# Fitting a helical minibinder to an archaeal formyl transferase domain

The surface this binder covers is mostly helical, with nonpolar side chains bordered by charged residues and short loops. It belongs to a formyl transferase N-terminal domain-containing protein from Archaea. The structures and outcomes described here are all model predictions, untested in the laboratory.

Target sequence: MKIIFYGGRQAGWTALMSCLARGYEIVAVIPQDETIEIAAKSLDLPIFGLASLDNSNFHEELKKTGGEIFLCCHGKKIIRKNILDNFKCVNIHPCLWKYPGANPIERLLRDNERKISVAMHKMTDKVDKGDVIKELFKERTGKTVVEVYKELYPLYEEIVGYLPTIEKK

Starting binder, 86 residues: SSNLSPADQRIQNQAMLGITLIIMKRYQRLLARYAAAEASGTSTASKAEQERRRRAGKKWNKFWLKEAKSLAIPEEYKEFLKQLKQ

The two are predicted to dock like this:
């Protein structure tokens, strides 16, 4: 299974490292931030700059990698049809069941919601829309954004284990 | 983000150490599955796939040995990382 990875933050790092630990082949990395860029460089993984996502022909460079799955985890750019039409595109988003879009953990804490999750869903040209492939739930005990992400990281690690279910289709 | 309070930074460091240990155990299980398939003669890995696994393992070990130098990783995990080098 050959993956093009686009992502950022510690959650994105967790998904990337879990993919590697599961034996998935990472054929390209598009870092959203330094956390991913430093890891990708240190692992000697192929890197494309973030600005490449603005190039309407970037899918042609990505095809040369042999990538099959475009995996997004905390990427901030909208993925356009040149990529959406040419790869199996999936996104990982926290608490998608109730908090699509920006700042899901801040919103969840303001609501005092006890149910937290990590979801994998198909990507479309609309942010956080598309069919849910898998959503993993747990009860929140954390009271800050950092504490909630500590509880979510194991779910980020687990959710990428469902990527083979996409490849078979 | 990068502007965490000292208390929040400590929580994030603990979280990342914890998830690192889970990820390392995941990789150990992967290597055990590869070894079991070879020993039982059930491996279907091509020669090219075997070489890819070898190169990926070298990059993985190099990365984690470097990270062990910069992190307060428990000593038993440093010894595990040295064994992966072989």
């Amino acid at each position: 299974m050959k993956i093009i990875f686009y992502g950022g933050r510690q959650a994105g790092w967790t998904a990337l490292m879990s993919c590697l630990a599961r034996g998935y082949e990472i054929v390209a990395v598009i870092p959203q931030d330094e956390t991913i860029e430093i890891a990708a460089k240190s692992l000697d993984l192929p890197i494309f700059g973030l600005a490449s996502l603005d190039n309407s022909n970037f899918h042609e460079e990505l095809k040369k990698t042999g990538g099959e799955i475009f995996l997004c985890c905390h990427g901030k750019k909208i993925i356009r049809k040149n990529i959406l039409d040419n790869f199996k595109c999936v996104n990982i988003h926290p608490c998608l069941w109730k908090y699509p879009g920006a700042n899901p953990i801040e919103r969840l804490l303001r609501d005092n919601e006890r149910k937290i999750s990590v979801a994998m869903h198909k990507m479309t040209d609309k942010v956080d829309k598309g069919d849910v492939i898998k959503e993993l739930f747990k009860e929140r005990t954390g009271k800050t954004v950092v504490e909630v992400y500590k509880e979510l990281y194991p779910l980020y690690e687990e959710i990428v284990g469902y990527l083979p279910t996409i490849e078979k289709k | 983000s990068s502007n965490l309070s000292p208390a929040d930074q400590r929580i994030q460091n603990q979280a990342m150490l914890g998830i690192t240990l889970i990820i390392m155990k995941r990789y150990q299980r992967l290597l055990a599955r590869y070894a079991a398939a070879e020993a039982s003669g059930t491996s279907t890995a091509s020669k090219a796939e075997q070489e890819r696994r070898r190169r990926a393992g070298k990059k993985w070990n190099k990365f984690w040995l470097k990270e062990a130098k910069s992190l307060a990783i428990p000593e038993e995990y440093k010894e595990f990382l040295k064994q992966l080098k072989q």

The binder lays its first helix across the target, from around V146 to A21, while its second helix covers W13, M17 and L43. Mutations are always in the binder. Each design is built from the running best, initially the starting sequence, and compared with it.

## The first helix and the edges of the interface

Q: What happens when I11->Y and A15->Y put two aromatic rings on the first helix?

A: Predicted affinity is lower, so the starting design stays. Y11 keeps the target's V146 and E147 and reaches K150, while Y15 stays against K150 and Y153 and adds a hydrogen bond to T14. However, the binder's D8 loses V146, and its Q12 and M16 lose Q10. The added bulk may lever this end of the helix away.

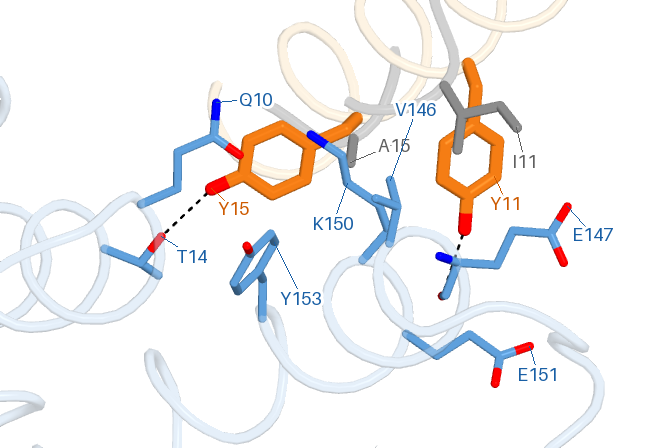
I11->Y and A15->Y near target T14, V146, K150 and Y153, with old side chains gray, new ones orange and target residues blue. Only one of the repeated predictions is pictured each time, with dashes for its possible hydrogen bonds; a bond that most other predictions lack is treated as absent in the text.

Q: How does the binder respond to L4->F in its opening loop and R52->L on the second helix?

A: The pair lowers predicted affinity and is dropped. F4 meets the target's V146 as leucine does. R52 offers a salt bridge to target E25 and a hydrogen bond to the G23 backbone, whereas L52 only grazes E25. Losing these polar links may contribute, though binder Q12, I19 and K59 also shed contacts.

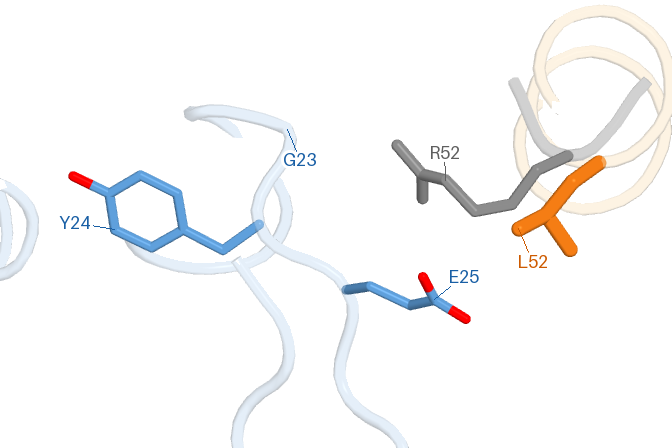
R52->L beside target G23, Y24 and E25.

Q: What do I19->K and R26->Y do to the first helix's hold?

A: Predicted affinity is far lower, and the design is discarded. No reliable binding position emerges. In the running best, I19 nestles among target T14, Y153, P154 and E157, and R26 forms a salt bridge with E157. Burying a lysine's charge there could be costly, as could fitting a rigid ring at 26.

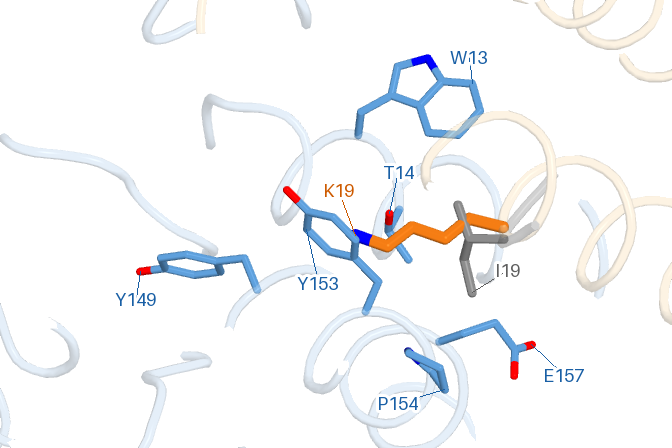
I19->K laid onto the earlier design's pose, near target T14, Y153, P154 and E157.

## The nonpolar middle and its surroundings

Q: What follows from M16->Q on the first helix and F63->S on the second?

A: Predicted affinity is much lower, and neither is kept. Q16 still touches the target's Q10 but gives up W13 and Y153. S63 makes no lasting contact, where phenylalanine covers target M17, A39, S42 and L43. Both mutations remove nonpolar surface, which probably leaves this patch poorly covered.

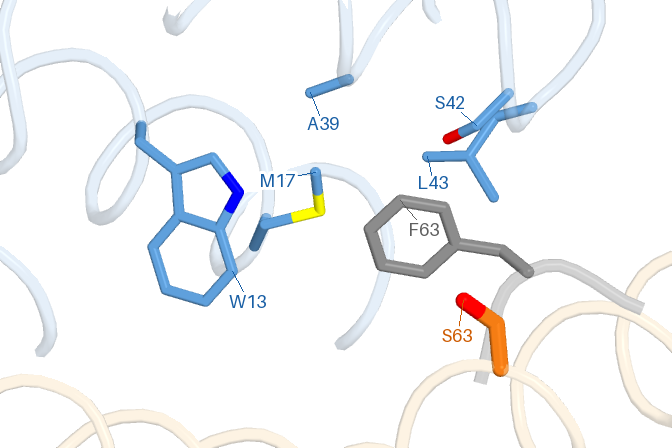
F63->S facing target W13, M17, A39, S42 and L43.

Q: How does the design fare with M16->F and Y27->F, both on the first helix?

A: Predicted affinity is higher, and this becomes the running best. F16 retains only Q10 of methionine's target partners, and F27 rests against target A21 just as tyrosine does. Elsewhere, binder K59 and W60 gain target L43, while R52 loses E25. The second helix may be settling differently, but the contacts at the mutated sites do not explain the gain.

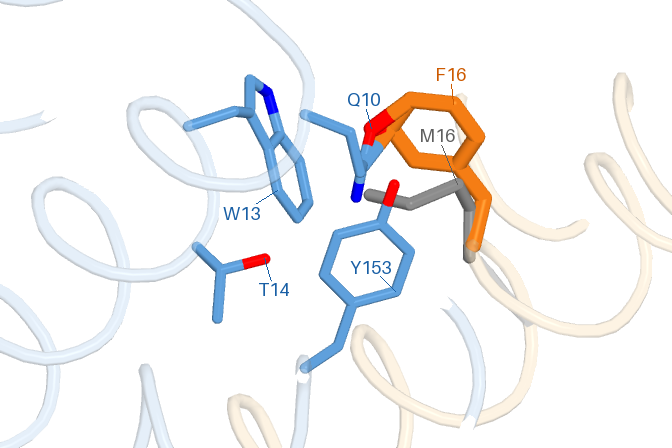
M16->F near target Q10, W13, T14 and Y153.

Q: What is the effect of I23->Y in mid-interface, together with K59->A on the second helix?

A: Predicted affinity is far lower, so both are rejected. The model cannot place this binder with confidence. I23 normally lies against the target's M17, where tyrosine may be too large. Alanine at 59 also cannot reproduce lysine's salt bridge to target D44.

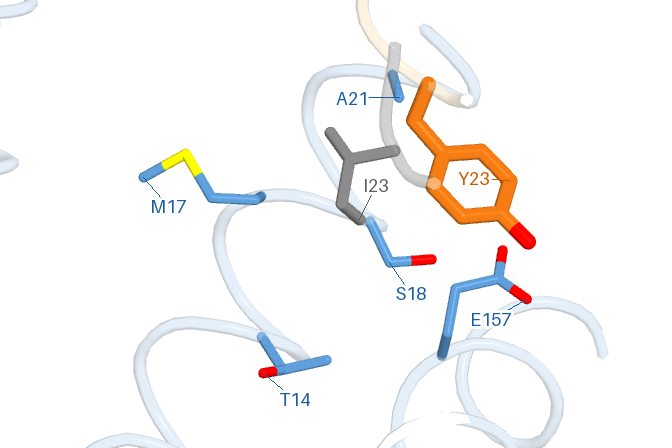
I23->Y among target T14, M17, S18, A21 and E157.

Q: What comes of combining A15->Y with F27->E along the first helix?

A: The design has far lower predicted affinity and is set aside. Its binding position is uncertain. A15 sits close to target K150 and Y153, so a ring may crowd it, as suspected in the first design. Glutamate at 27 would also bring a charge to the target's nonpolar A21.

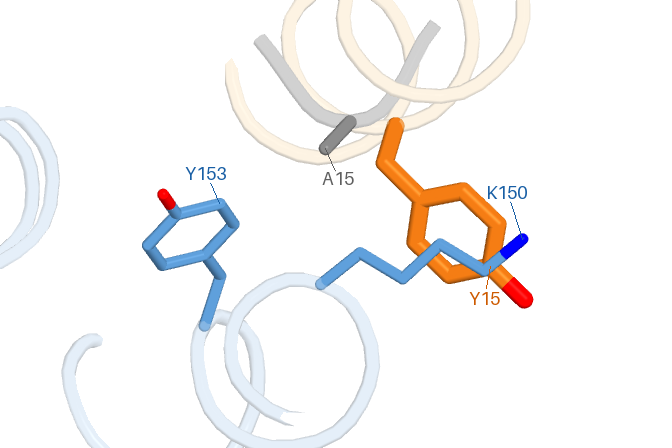
A15->Y beside target K150 and Y153.

Q: What do L4->A in the loop and Q14->E on the first helix change?

A: Predicted affinity ends up much lower, leaving the running best in place. A4 loses leucine's faint contact with target V146. E14 forms a salt bridge with target K150, which glutamine only brushes. These contacts do not account for so large a drop, but they show that a new salt bridge is no guarantee of improvement.

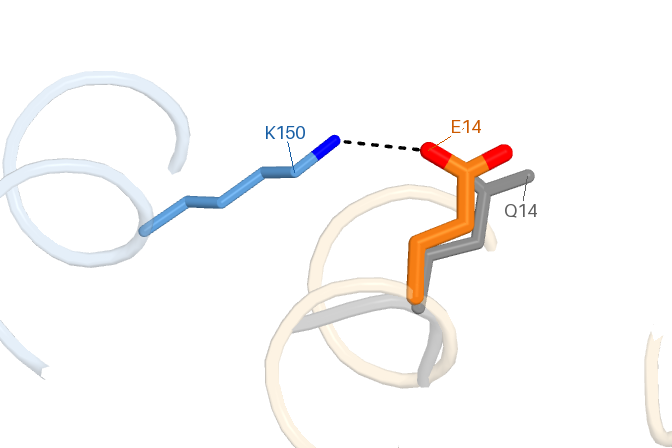
Q14->E beside target K150.

## The aromatic patch and the face of the first helix

Q: How do W60->Y and F63->Y on the second helix compare with the rings they replace?

A: Predicted affinity is about the same, and the running best stands. Y60 preserves the contacts with target L20 and L43. Y63 keeps phenylalanine's partners, adds target M17 and hydrogen-bonds to W13, while binder L30 loses G23. Tyrosine seems to supply comparable nonpolar cover, with no net benefit evident from the extra bond.

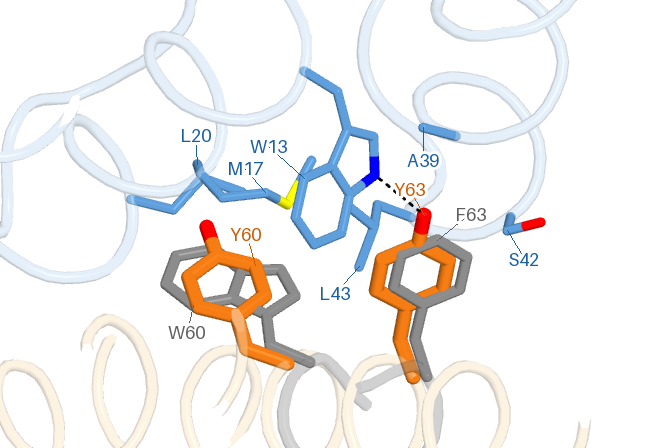
W60->Y and F63->Y against target W13, M17, L20 and L43.

Q: What results from I23->E and R26->Y, a turn apart on the first helix?

A: Predicted affinity is far lower, and the pair is abandoned. No dependable complex is predicted. Glutamate would put a charge where isoleucine meets target M17, and tyrosine cannot form arginine's salt bridge with E157. Both designs containing Y26 fare badly, but each carries another potentially disruptive mutation.

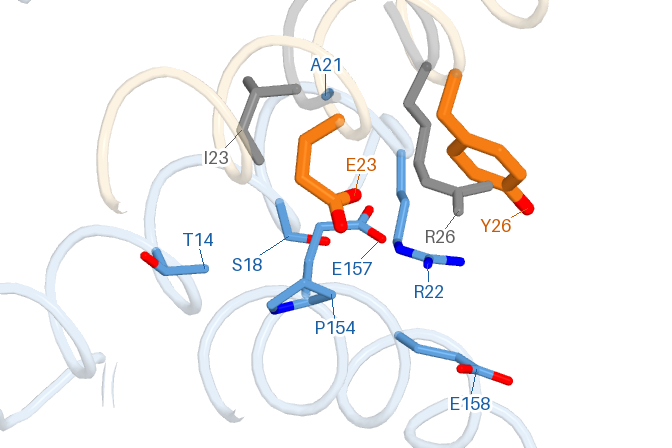
I23->E and R26->Y laid onto the earlier design's pose, near target S18, A21, R22 and E157.

Q: What happens with F16->M, restoring the original residue, and A56->D on the second helix?

A: Predicted affinity is higher, and both carry forward into the running best. M16 reaches target W13 and Y153 again, as well as Q10. Its flexible chain plausibly fits these aromatics better than phenylalanine or polar glutamine does. Position 56 makes no persistent target contact before or after, but an indirect contribution from D56 cannot be excluded.

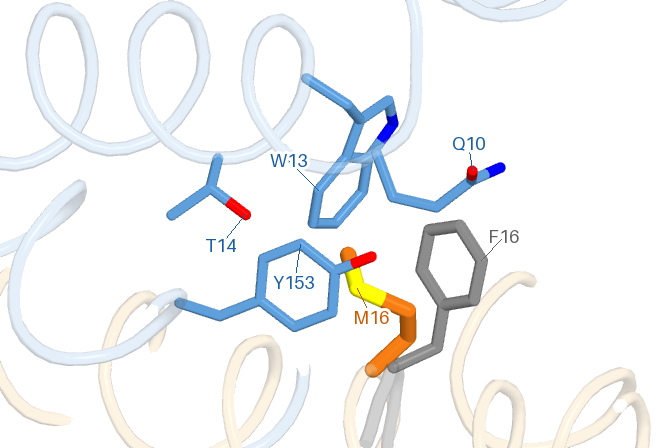
F16->M near target Q10, W13, T14 and Y153.

Q: How do I23->L on the first helix and E67->L on the second affect the fit?

A: They leave predicted affinity essentially unchanged and are not adopted. L23 keeps target M17 and S18 and adds W13, and L67 touches W13 as glutamate does. Meanwhile, binder F63 loses W13 and M17, so contacts may simply be redistributed. Unlike tyrosine or glutamate, leucine preserves the size and nonpolar character of position 23.

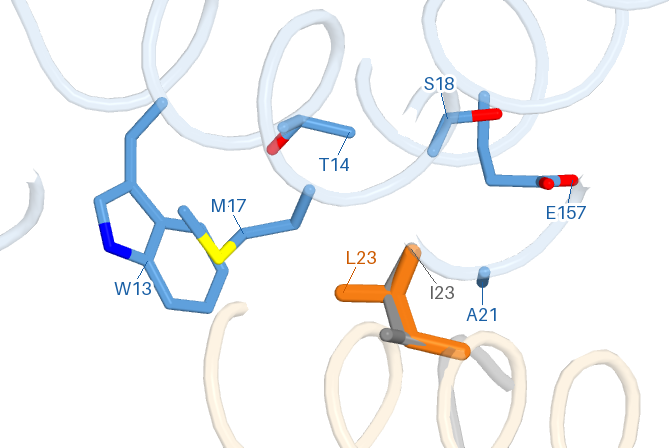
I23->L near target W13, M17 and S18.

Q: What is the result of I19->V and W60->I, which shrink a side chain on each helix?

A: Predicted affinity holds roughly level, so nothing carries forward. V19 retains target T14 and Y153 but loses P154, which binder I22 picks up. I60 loses target L20 and only skims L43. Both sites apparently accept smaller nonpolar residues.

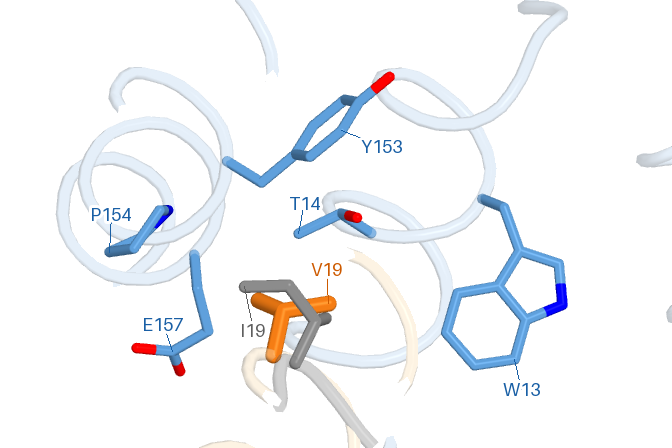
I19->V near target T14, Y153 and P154.

## The charged rim and neighboring side chains

Q: What do Q14->R on the first helix and K59->E on the second do?

A: Predicted affinity is about even with the running best, which stays. R14 loses the slight contact with target K150, and E59 gives up both L43 and the salt bridge to D44. That bridge appears dispensable, which makes I23->Y the likelier cause of the earlier drop with K59->A.

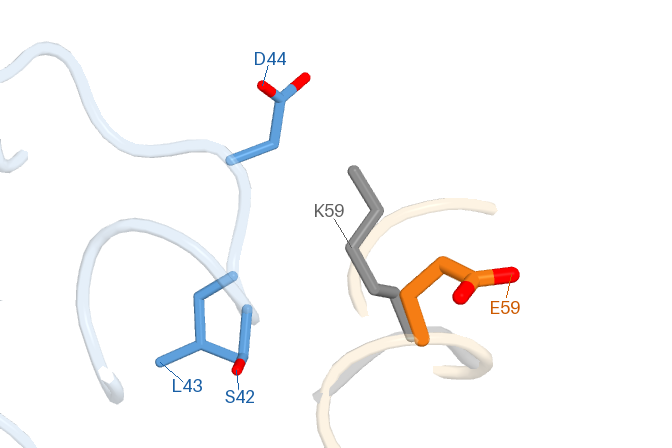
K59->E near target S42, L43 and D44.

Q: How does the first helix take A15->L and R26->K?

A: Predicted affinity is lower, and the mutations are dropped. K26 keeps the salt bridge to target E157 and remains near the like-charged R22, but loses A21. L15 still meets target K150 and Y153, yet binder D8 and Q12 lose V146 and Q10. The same losses accompany Y15 in the first design, suggesting that bulk here displaces the helix.

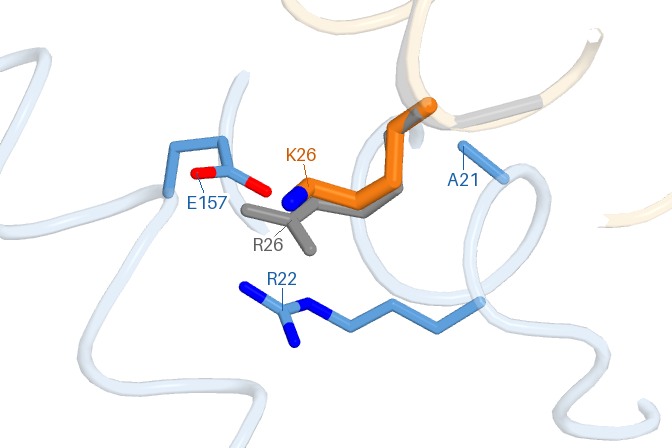
R26->K near target A21, R22 and E157.

Q: What changes when F27->Y and F63->Y add a hydroxyl on each helix?

A: There is little difference in predicted affinity, and the running best remains. Y27 still lies against target A21, while Y63 keeps its patch and again hydrogen-bonds to W13. Either ring seems acceptable at both sites, which cautions against crediting Y27->F alone for the earlier gain.

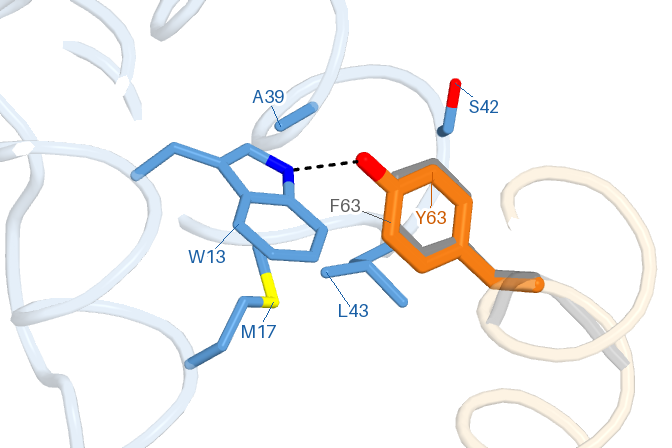
F63->Y against target W13, M17, A39, S42 and L43.

Q: What about A15->S with R26->L, both on the first helix?

A: Predicted affinity stays about the same, so neither is adopted. Small S15 retains target K150 and Y153 without the losses seen with larger residues. L26 keeps target A21 and R22, shedding both the salt bridge to E157 and the like-charge encounter with R22. Those effects may offset each other.

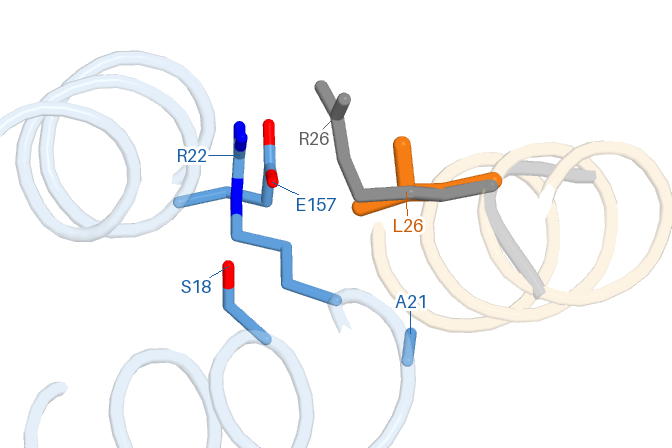
R26->L near target S18, A21, R22 and E157.

## What this target wants from a binder

The overall best is the design made by F16->M and A56->D. It differs from the start only by Y27->F and A56->D, yet has much higher predicted affinity and a confidently modelled interface. Its contacts do not clearly explain that gain.

Final binder: SSNLSPADQRIQNQAMLGITLIIMKRFQRLLARYAAAEASGTSTASKAEQERRRRDGKKWNKFWLKEAKSLAIPEEYKEFLKQLKQ

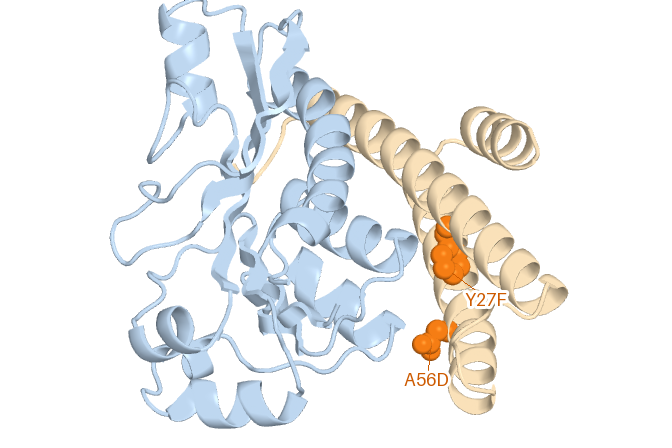
The whole final complex, with the target pale blue, the binder pale orange and side chains that differ from the start as orange spheres.

Because mutations come in pairs, individual preferences are inferences. On the first helix, the predictions favor a small residue at 15 against target K150 and Y153, methionine at 16 against W13 and Y153, and branched nonpolar residues at 19 and 23 over T14 and M17. Phenylalanine or tyrosine suits position 27 beside A21.

On the second helix, they favor an aromatic ring at 63, covering target W13, M17, A39 and L43. Position 60 accepts several largely nonpolar side chains, and W64 contacts the target but is never varied. The salt bridges from binder positions 26 and 59 appear optional.

The predictions argue against bulk at 15, charge at 19, 23 or 27, tyrosine at 23 or 26, and replacing both 16 and 63 with polar residues. They favor a close nonpolar fit over extra polar bonds.